Reading nanobody substitutions against the PALS1 SH3 domain

The most distinctive residue at this site is a tryptophan, whose broad indole ring shares the surface with aliphatic side chains and several acidic groups. The target is the SH3 domain of human PALS1, a scaffold protein involved in cell polarity, and the binder is a 124-residue nanobody (VHH). Nothing here comes from a measurement: every structure and every effect on binding is a computed prediction.

Target sequence: ETVIHVKAHFDYDPSDDPYVPCRELGLSFQKGDILHVISQEDPNWWQAYREGDEDNQPLAGLVPGKSFQQQRE

Starting nanobody: QVQLVETGGGLVQPGGSLRLSCAASGFNFSLRAMGWARQVPGKGLEWVSYILPLGAASYQSSVKGRFTISRDNAKSTVYLQMNSLKPEDTAVYYCARVSLSNFRDATVDGFEYWGQGTQVTVSS

This is the structural model for those sequences.
């Protein structure tokens, strides 16, 4: 599967998100972080990891996808 | 065309262990979240666990620490290792593909395409 890189445009904390499917599996990030997106199969919840985490904890977590971010604007 | 087949159920004494397997076909397994749910006698269907494509997993509180979900993407198979089994774990266990858009904690609302289930009975 093709990995793409996206730059985060906002801070995200899954513990504060009432919509995330499972808060334990949400990936937190800060505006400006580079995310390695592994799966966009679901339009609302992408699977990604933060740049720099490849060697420590390579398990992907959930981030809001583009269409879900647009709904929150 | 999506098929999920659960195996590995049976009768086990309290404190025992079982490993359930779920063979999947008809979709790109390596890209999809998967999960386990159970139908407990006298109760409704309840979520047990789910797992993301790269292995991140979450568990219902009553099984956390005793059950472990895992997956083998090369074999298109998801597993549930059940240790320290209790009579309360008696149920029909189902494997399902999980829709992240519809999934909600403590429910099976995002679980789609179900297997026929495998019976687990914990009794002395």
């Amino acid at each position: 599967e093709t990995v793409i890189h996206v730059k985060a445009h906002f801070d995200y904390d899954p513990s504060d998100d009432p919509y995330v499917p499972c808060r334990e599996l949400g990936l937190s990030f800060q505006k400006g972080d580079i995310l390695h997106v592994i799966s966009q199969e679901d339009p609302n919840w992408w699977q990604a990891y933060r740049e720099g985490d490849e060697d420590n904890q390579p398990l992907a977590g959930l981030v809001p996808g583009k269409s879900f971010q647009q709904q929150r604007e | 065309q999506v098929q999920l087949v659960e195996t590995g159920g049976g009768l086990v004494q309290p404190g025992g262990s079982l490993r359930l397997s779920c063979a999947a076909s008809g979709f790109n397994f390596s890209l999809r979240a998967m999960g386990w749910a159970r139908q407990v006698p006298g109760k409704g269907l309840e979520w047990v666990s789910y797992i993301l494509p790269l292995g991140a997993a979450s568990y219902q509180s009553s099984v956390k620490g005793r059950f472990t979900i895992s997956r083998d993407n090369a074999k298109s198979t998801v597993y549930l290792q059940m240790n320290s089994l209790k009579p309360e774990d008696t149920a029909v266990y189902y494997c399902a593909r999980v829709s992240l858009s519809n999934f909600r904690d403590a429910t099976v609302d995002g679980f789609e395409y179900w297997g026929q289930g495998t019976q687990v009975t914990v009794s002395s």

Numbering runs sequentially along each chain and follows no antibody scheme. Each variant is made from the baseline, meaning the best design so far, and compared with it.

1. The first variant changes R to H at position 32, in the binder's CDR1. The starting nanobody has no reliable modelled placement on the target, so the arginine has no assignable partners. With histidine in place, predicted binding probably falls. A long, positive side chain has become a shorter, mostly neutral ring, but this variant cannot be placed reliably either, so no contact explains the result. The starting design remains the baseline.

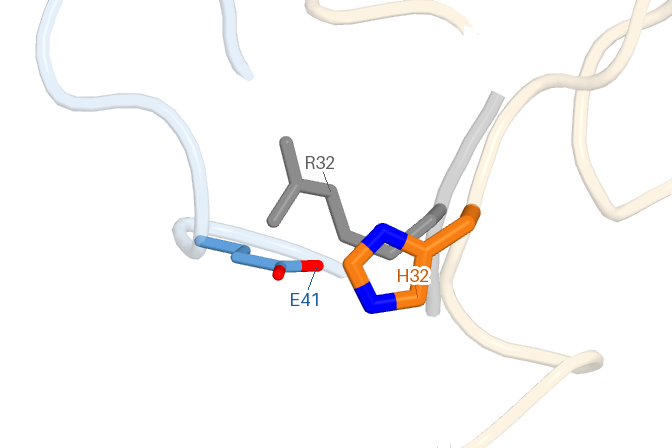
R to H at position 32 beside target E41, with the old side chain in gray, the new one in orange and the target residue in blue. Dashes in these pictures mark polar contacts in a single prediction; only those that persist from model to model count as bonds in the text.

2. Next is S to E at position 101, in CDR3, where the serine's contacts are likewise unknown. If the binder is given this glutamate, it is expected to bind the target worse. The complex is still unresolved. Extra length and negative charge could be unwelcome against a target rich in acidic residues, though that is an inference from chemistry alone. Serine stays.

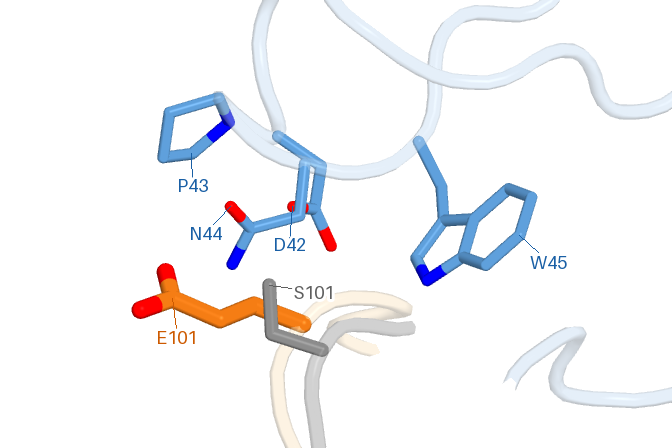
S to E at position 101, shown with target D42, P43, N44 and W45.

3. Back in CDR1, the substitution is R to N at position 32, again with no known partner for the arginine. Asparagine leaves the nanobody about as good a binder in the prediction. No dependable binding mode emerges, but the result suggests that the positive charge is dispensable at this stage, so its loss alone is unlikely to explain the histidine result. The substitution is not kept.

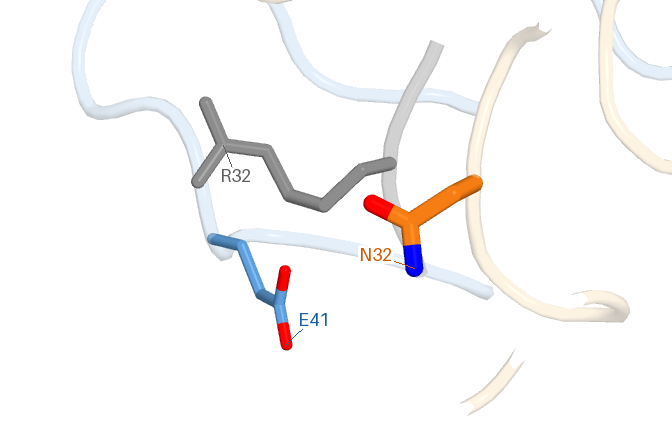
R to N at position 32, shown with target E41.

4. This variant takes G to F at position 55, in CDR2, replacing a glycine whose place relative to the target is uncertain. The computed verdict is a probable loss. There are no trustworthy contacts for the new ring. Glycine allows backbone angles that other residues find costly, so phenylalanine may strain the loop, but that remains a guess. The baseline keeps its glycine.

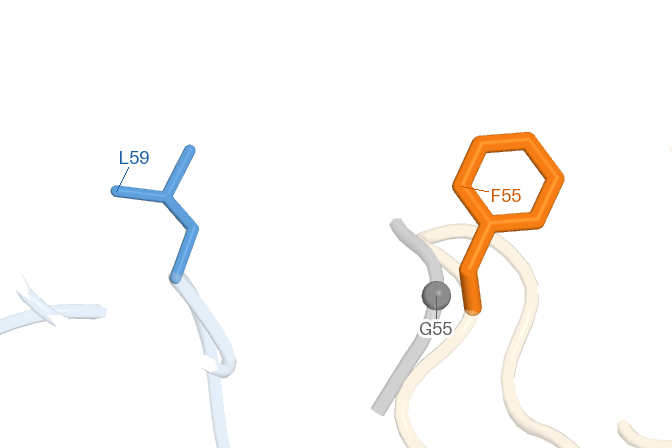
G to F at position 55, shown with target L59.

5. Now comes L to N at position 31, in CDR1, with no way yet to say what the leucine touches. With asparagine in place, predicted binding stays about level. Swapping a hydrophobic side chain for a polar amide of similar size does not settle the nanobody onto the target, and the baseline is unchanged.

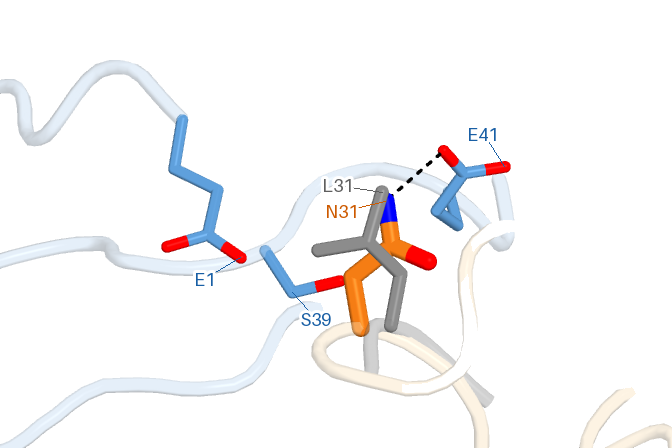
L to N at position 31, shown with target E1, S39 and E41.

6. In CDR3, the substitution is D to V at position 105, where the aspartate's partners are undetermined. Given this valine, the nanobody is predicted to bind worse. Its placement remains too uncertain to supply a reason. Valine removes a charge and branches close to the backbone, and either change could disturb the shape of the loop. Aspartate is retained.

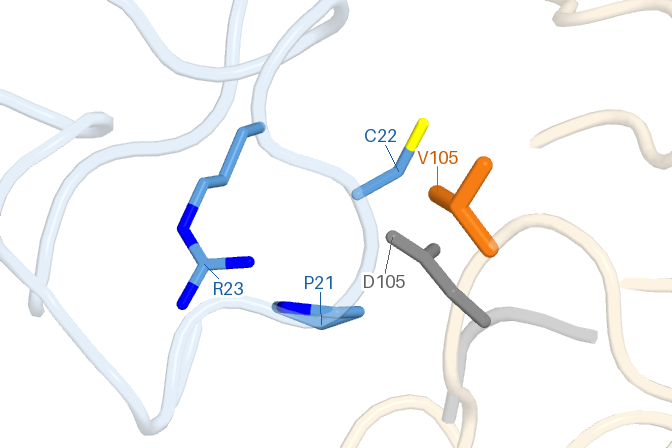
D to V at position 105, shown with target P21, C22 and R23.

7. The next variant has L to M at position 54, a CDR2 residue with no established contacts so far. Methionine leaves the nanobody a roughly equal binder by prediction, still without a clear docking geometry. Both side chains are hydrophobic and similar in volume, which may be why the exchange matters little. Leucine stays.

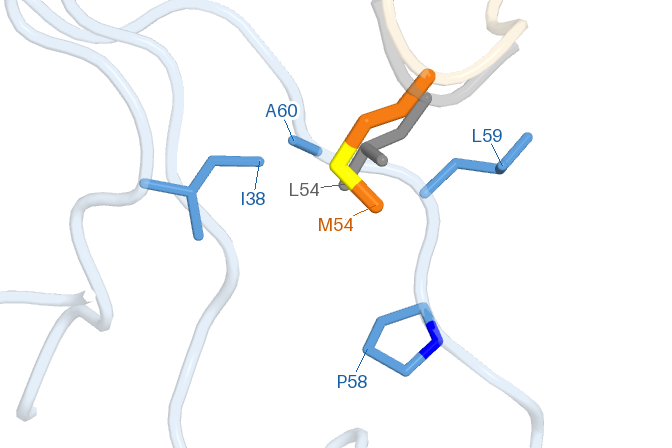
L to M at position 54, shown with target I38, P58, L59 and A60.

8. Here the substitution is L to D at position 31, replacing the same unplaced CDR1 leucine. The predicted verdict is neutral. The aspartate cannot be assigned contacts either. Since leucine, asparagine and aspartate all fare alike, this side chain seems to contribute little in the starting design, which remains the baseline.

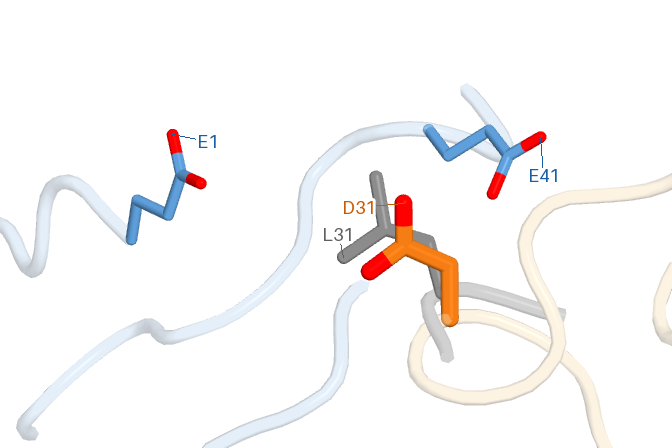
L to D at position 31, shown with target E1 and E41.

9. This variant changes A to L at position 56, in CDR2, where the alanine has no assignable partners. With leucine in place, predicted binding rises sharply. The nanobody now takes up a well-defined position, with binder L56 resting against target L25 and L59. The likely reason is reach: leucine can join two hydrophobic side chains that a lone methyl group would struggle to span, and burying them together may anchor the loop. This variant becomes the baseline.

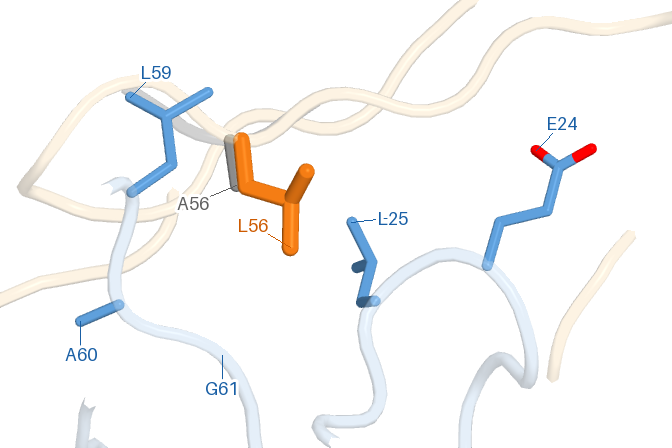
A to L at position 56, shown with target E24, L25, L59, A60 and G61.

10. On that baseline comes S to A at position 58. This CDR2 serine hydrogen bonds to target E24 and lies against both E24 and L25. If the binder is given alanine, it is expected to bind much as before. Alanine still touches both residues but cannot make the hydrogen bond. Elsewhere, binder L54, L100 and F103 lose contact with target A60, W45 and L25, respectively. The hydrogen bond appears to be worth little, perhaps because water can satisfy the glutamate equally well. The baseline keeps serine.

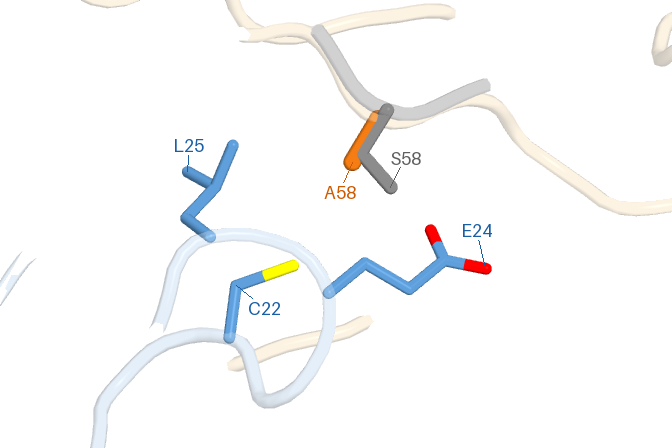
S to A at position 58, shown with target C22, E24 and L25.

11. Next is R to Y at position 32. In the current baseline, this arginine lies against target E41 and forms a salt bridge with it. Tyrosine leaves the nanobody a weaker predicted binder. The ring still meets E41, but the charge pairing is gone. Binder R104 gains hydrogen bonds to the backbone of target P18 and Y19 and packs against Y19, while the three peripheral contacts lost in variant 10 disappear here too. Those losses are tolerated in that variant, which points to the missing salt bridge or the ring's bulk as the likelier cost. Arginine stays.

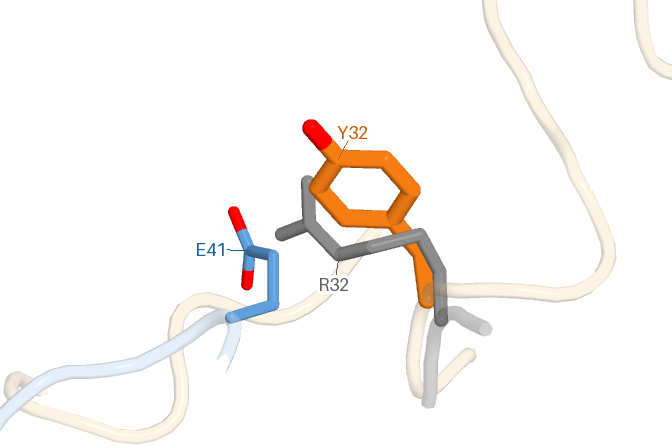
R to Y at position 32, shown with target E41.

12. The substitution R to Q at position 32 replaces the same arginine paired with target E41. The computed verdict is a loss, though with some doubt. Glutamine hydrogen bonds to E41, and binder L31 gains a contact with E41 plus a backbone hydrogen bond to target Q47. A neutral amide may not fully replace the charge pairing. That reading applies only to the docked baseline, since asparagine makes little difference in the starting design, where no salt bridge is established. Glutamine is not carried forward.

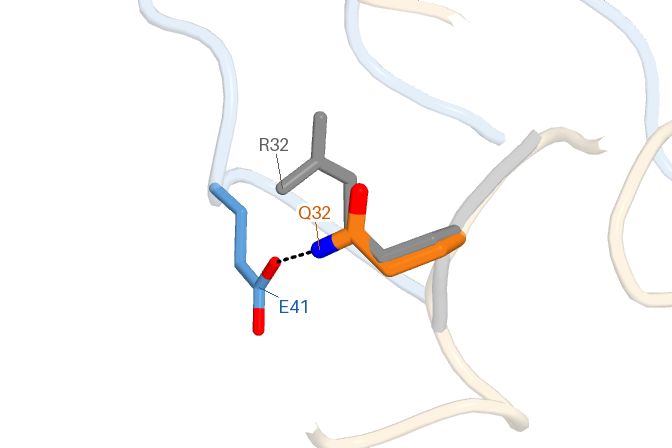
R to Q at position 32, shown with target E41.

13. One residue over, the variant has L to Y at position 31, where the leucine only grazes target S39 and Q47. With tyrosine in place, modelled binding holds roughly steady. The longer side chain reaches target E1, touching it and hydrogen bonding to its backbone. That residue begins the target chain as modelled, and chain ends are often mobile, so the contact may offer little. Like the earlier substitutions here, this one suggests a permissive position, and it is not kept.

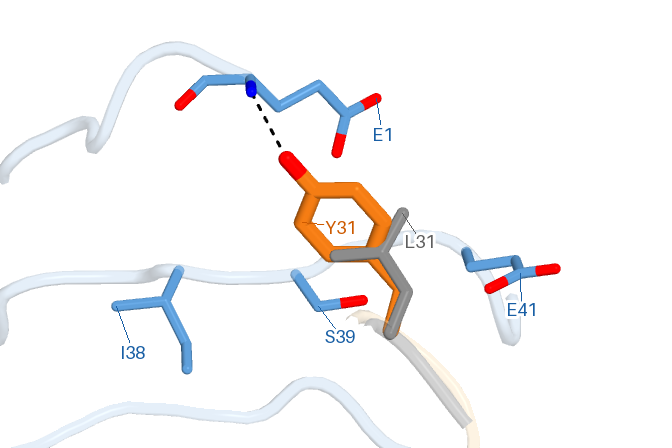
L to Y at position 31, shown with target E1, I38, S39 and E41.

14. In CDR3, the change is F to L at position 103. The phenylalanine sits against target P21, C22 and L25. Given leucine here, the nanobody is predicted to bind better. The new side chain touches only P21, so the contacts do not explain the gain. One possibility is that the rigid ring fits awkwardly, whereas leucine covers the proline with less crowding. This variant, carrying L56 and L103, becomes the baseline.

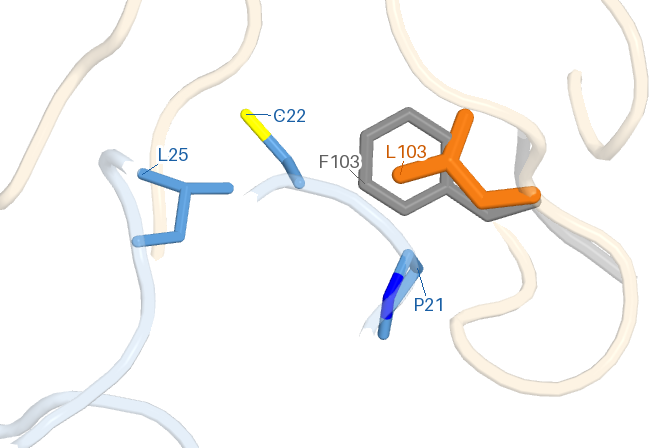
F to L at position 103, shown with target P21, C22 and L25.

15. The next substitution is L to I at position 103, exchanging the leucine on target P21 for its isomer. Isoleucine leaves the nanobody a far weaker binder in the prediction. It still touches P21, but binder D105 loses its backbone-to-backbone hydrogen bond with that proline, and binder L52 and L100 lose their packing against target G61 and D42, respectively. New contacts from binder S101 to target N44 and from binder R104 to target Y19 do not compensate. Because the isomers match in size, shape is the likely cause: branching at the beta carbon may shift the CDR3 backbone. Leucine is retained.

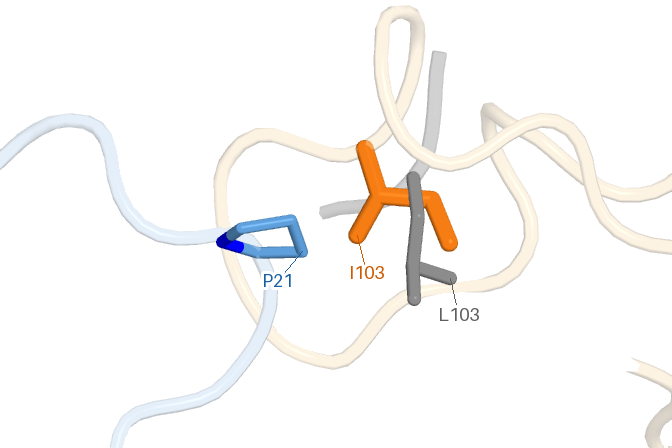
L to I at position 103, shown with target P21.

16. In CDR2, the variant changes P to V at position 53, where the proline rests against target Q47. The predicted verdict is a large gain. Valine keeps that contact, adds one with target I38, and hydrogen bonds to Q47 through its backbone. Binder L52 also now meets Q47, while binder L31 settles against target S39 and makes a backbone hydrogen bond to it. Replacing proline frees a backbone NH and relaxes a constraint on the loop, which plausibly allows this closer fit. The substitution is kept.

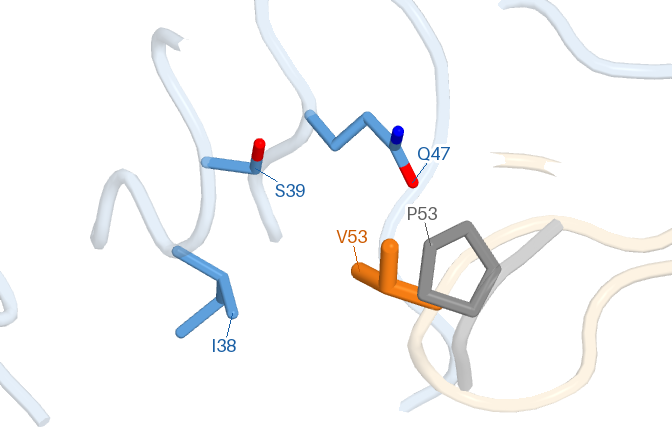
P to V at position 53, shown with target I38, S39 and Q47.

The best design overall is variant 16, which combines A to L at position 56, F to L at position 103 and P to V at position 53. It is predicted to bind far better than the starting nanobody, and its interface is modelled with confidence.

Final nanobody: QVQLVETGGGLVQPGGSLRLSCAASGFNFSLRAMGWARQVPGKGLEWVSYILVLGLASYQSSVKGRFTISRDNAKSTVYLQMNSLKPEDTAVYYCARVSLSNLRDATVDGFEYWGQGTQVTVSS

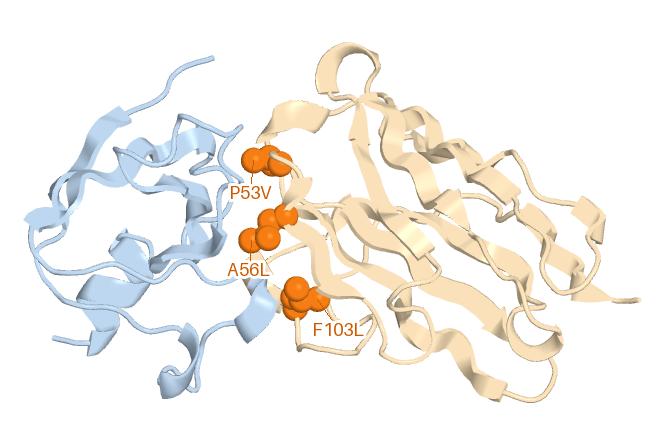
The whole final complex, with the target in pale blue, the binder in pale orange and the side chains that differ from the start as orange spheres.

So what does this target want? The predictions favor a hydrophobic CDR2. Binder L56 spans target L25 and L59, while V53 covers target I38 and offers its backbone to Q47. Around them, binder Y50 meets target C22 and L25, binder L52 meets target L25, Q47, G61 and L62, and binder L54 meets target I38, Y49 and A60.

In CDR3, the predictions favor a precise fit. Binder L100 lies against the site's tryptophan, W45, and a small polar serine at position 101 hydrogen bonds to target D42 and N44. Leucine is the best of the residues tried at position 103, covering target P21 while binder D105 holds its backbone hydrogen bond to the same residue. Basic side chains appear to suit the target's glutamates: framework K64 forms a salt bridge with target E24, and arginine remains the choice at position 32, although in the final model it touches target E41 without a salt bridge. Binder positions 31 and 58 tolerate the substitutions tried.

On these predictions, avoid proline at position 53, a side chain as short as alanine at 56, isoleucine at 103, and tyrosine or probably glutamine at 32. Glutamate at 101 and valine at 105 are also disfavored, as are, less certainly, histidine at 32 and phenylalanine at 55, though those results all come from the starting design, before a binding mode is defined.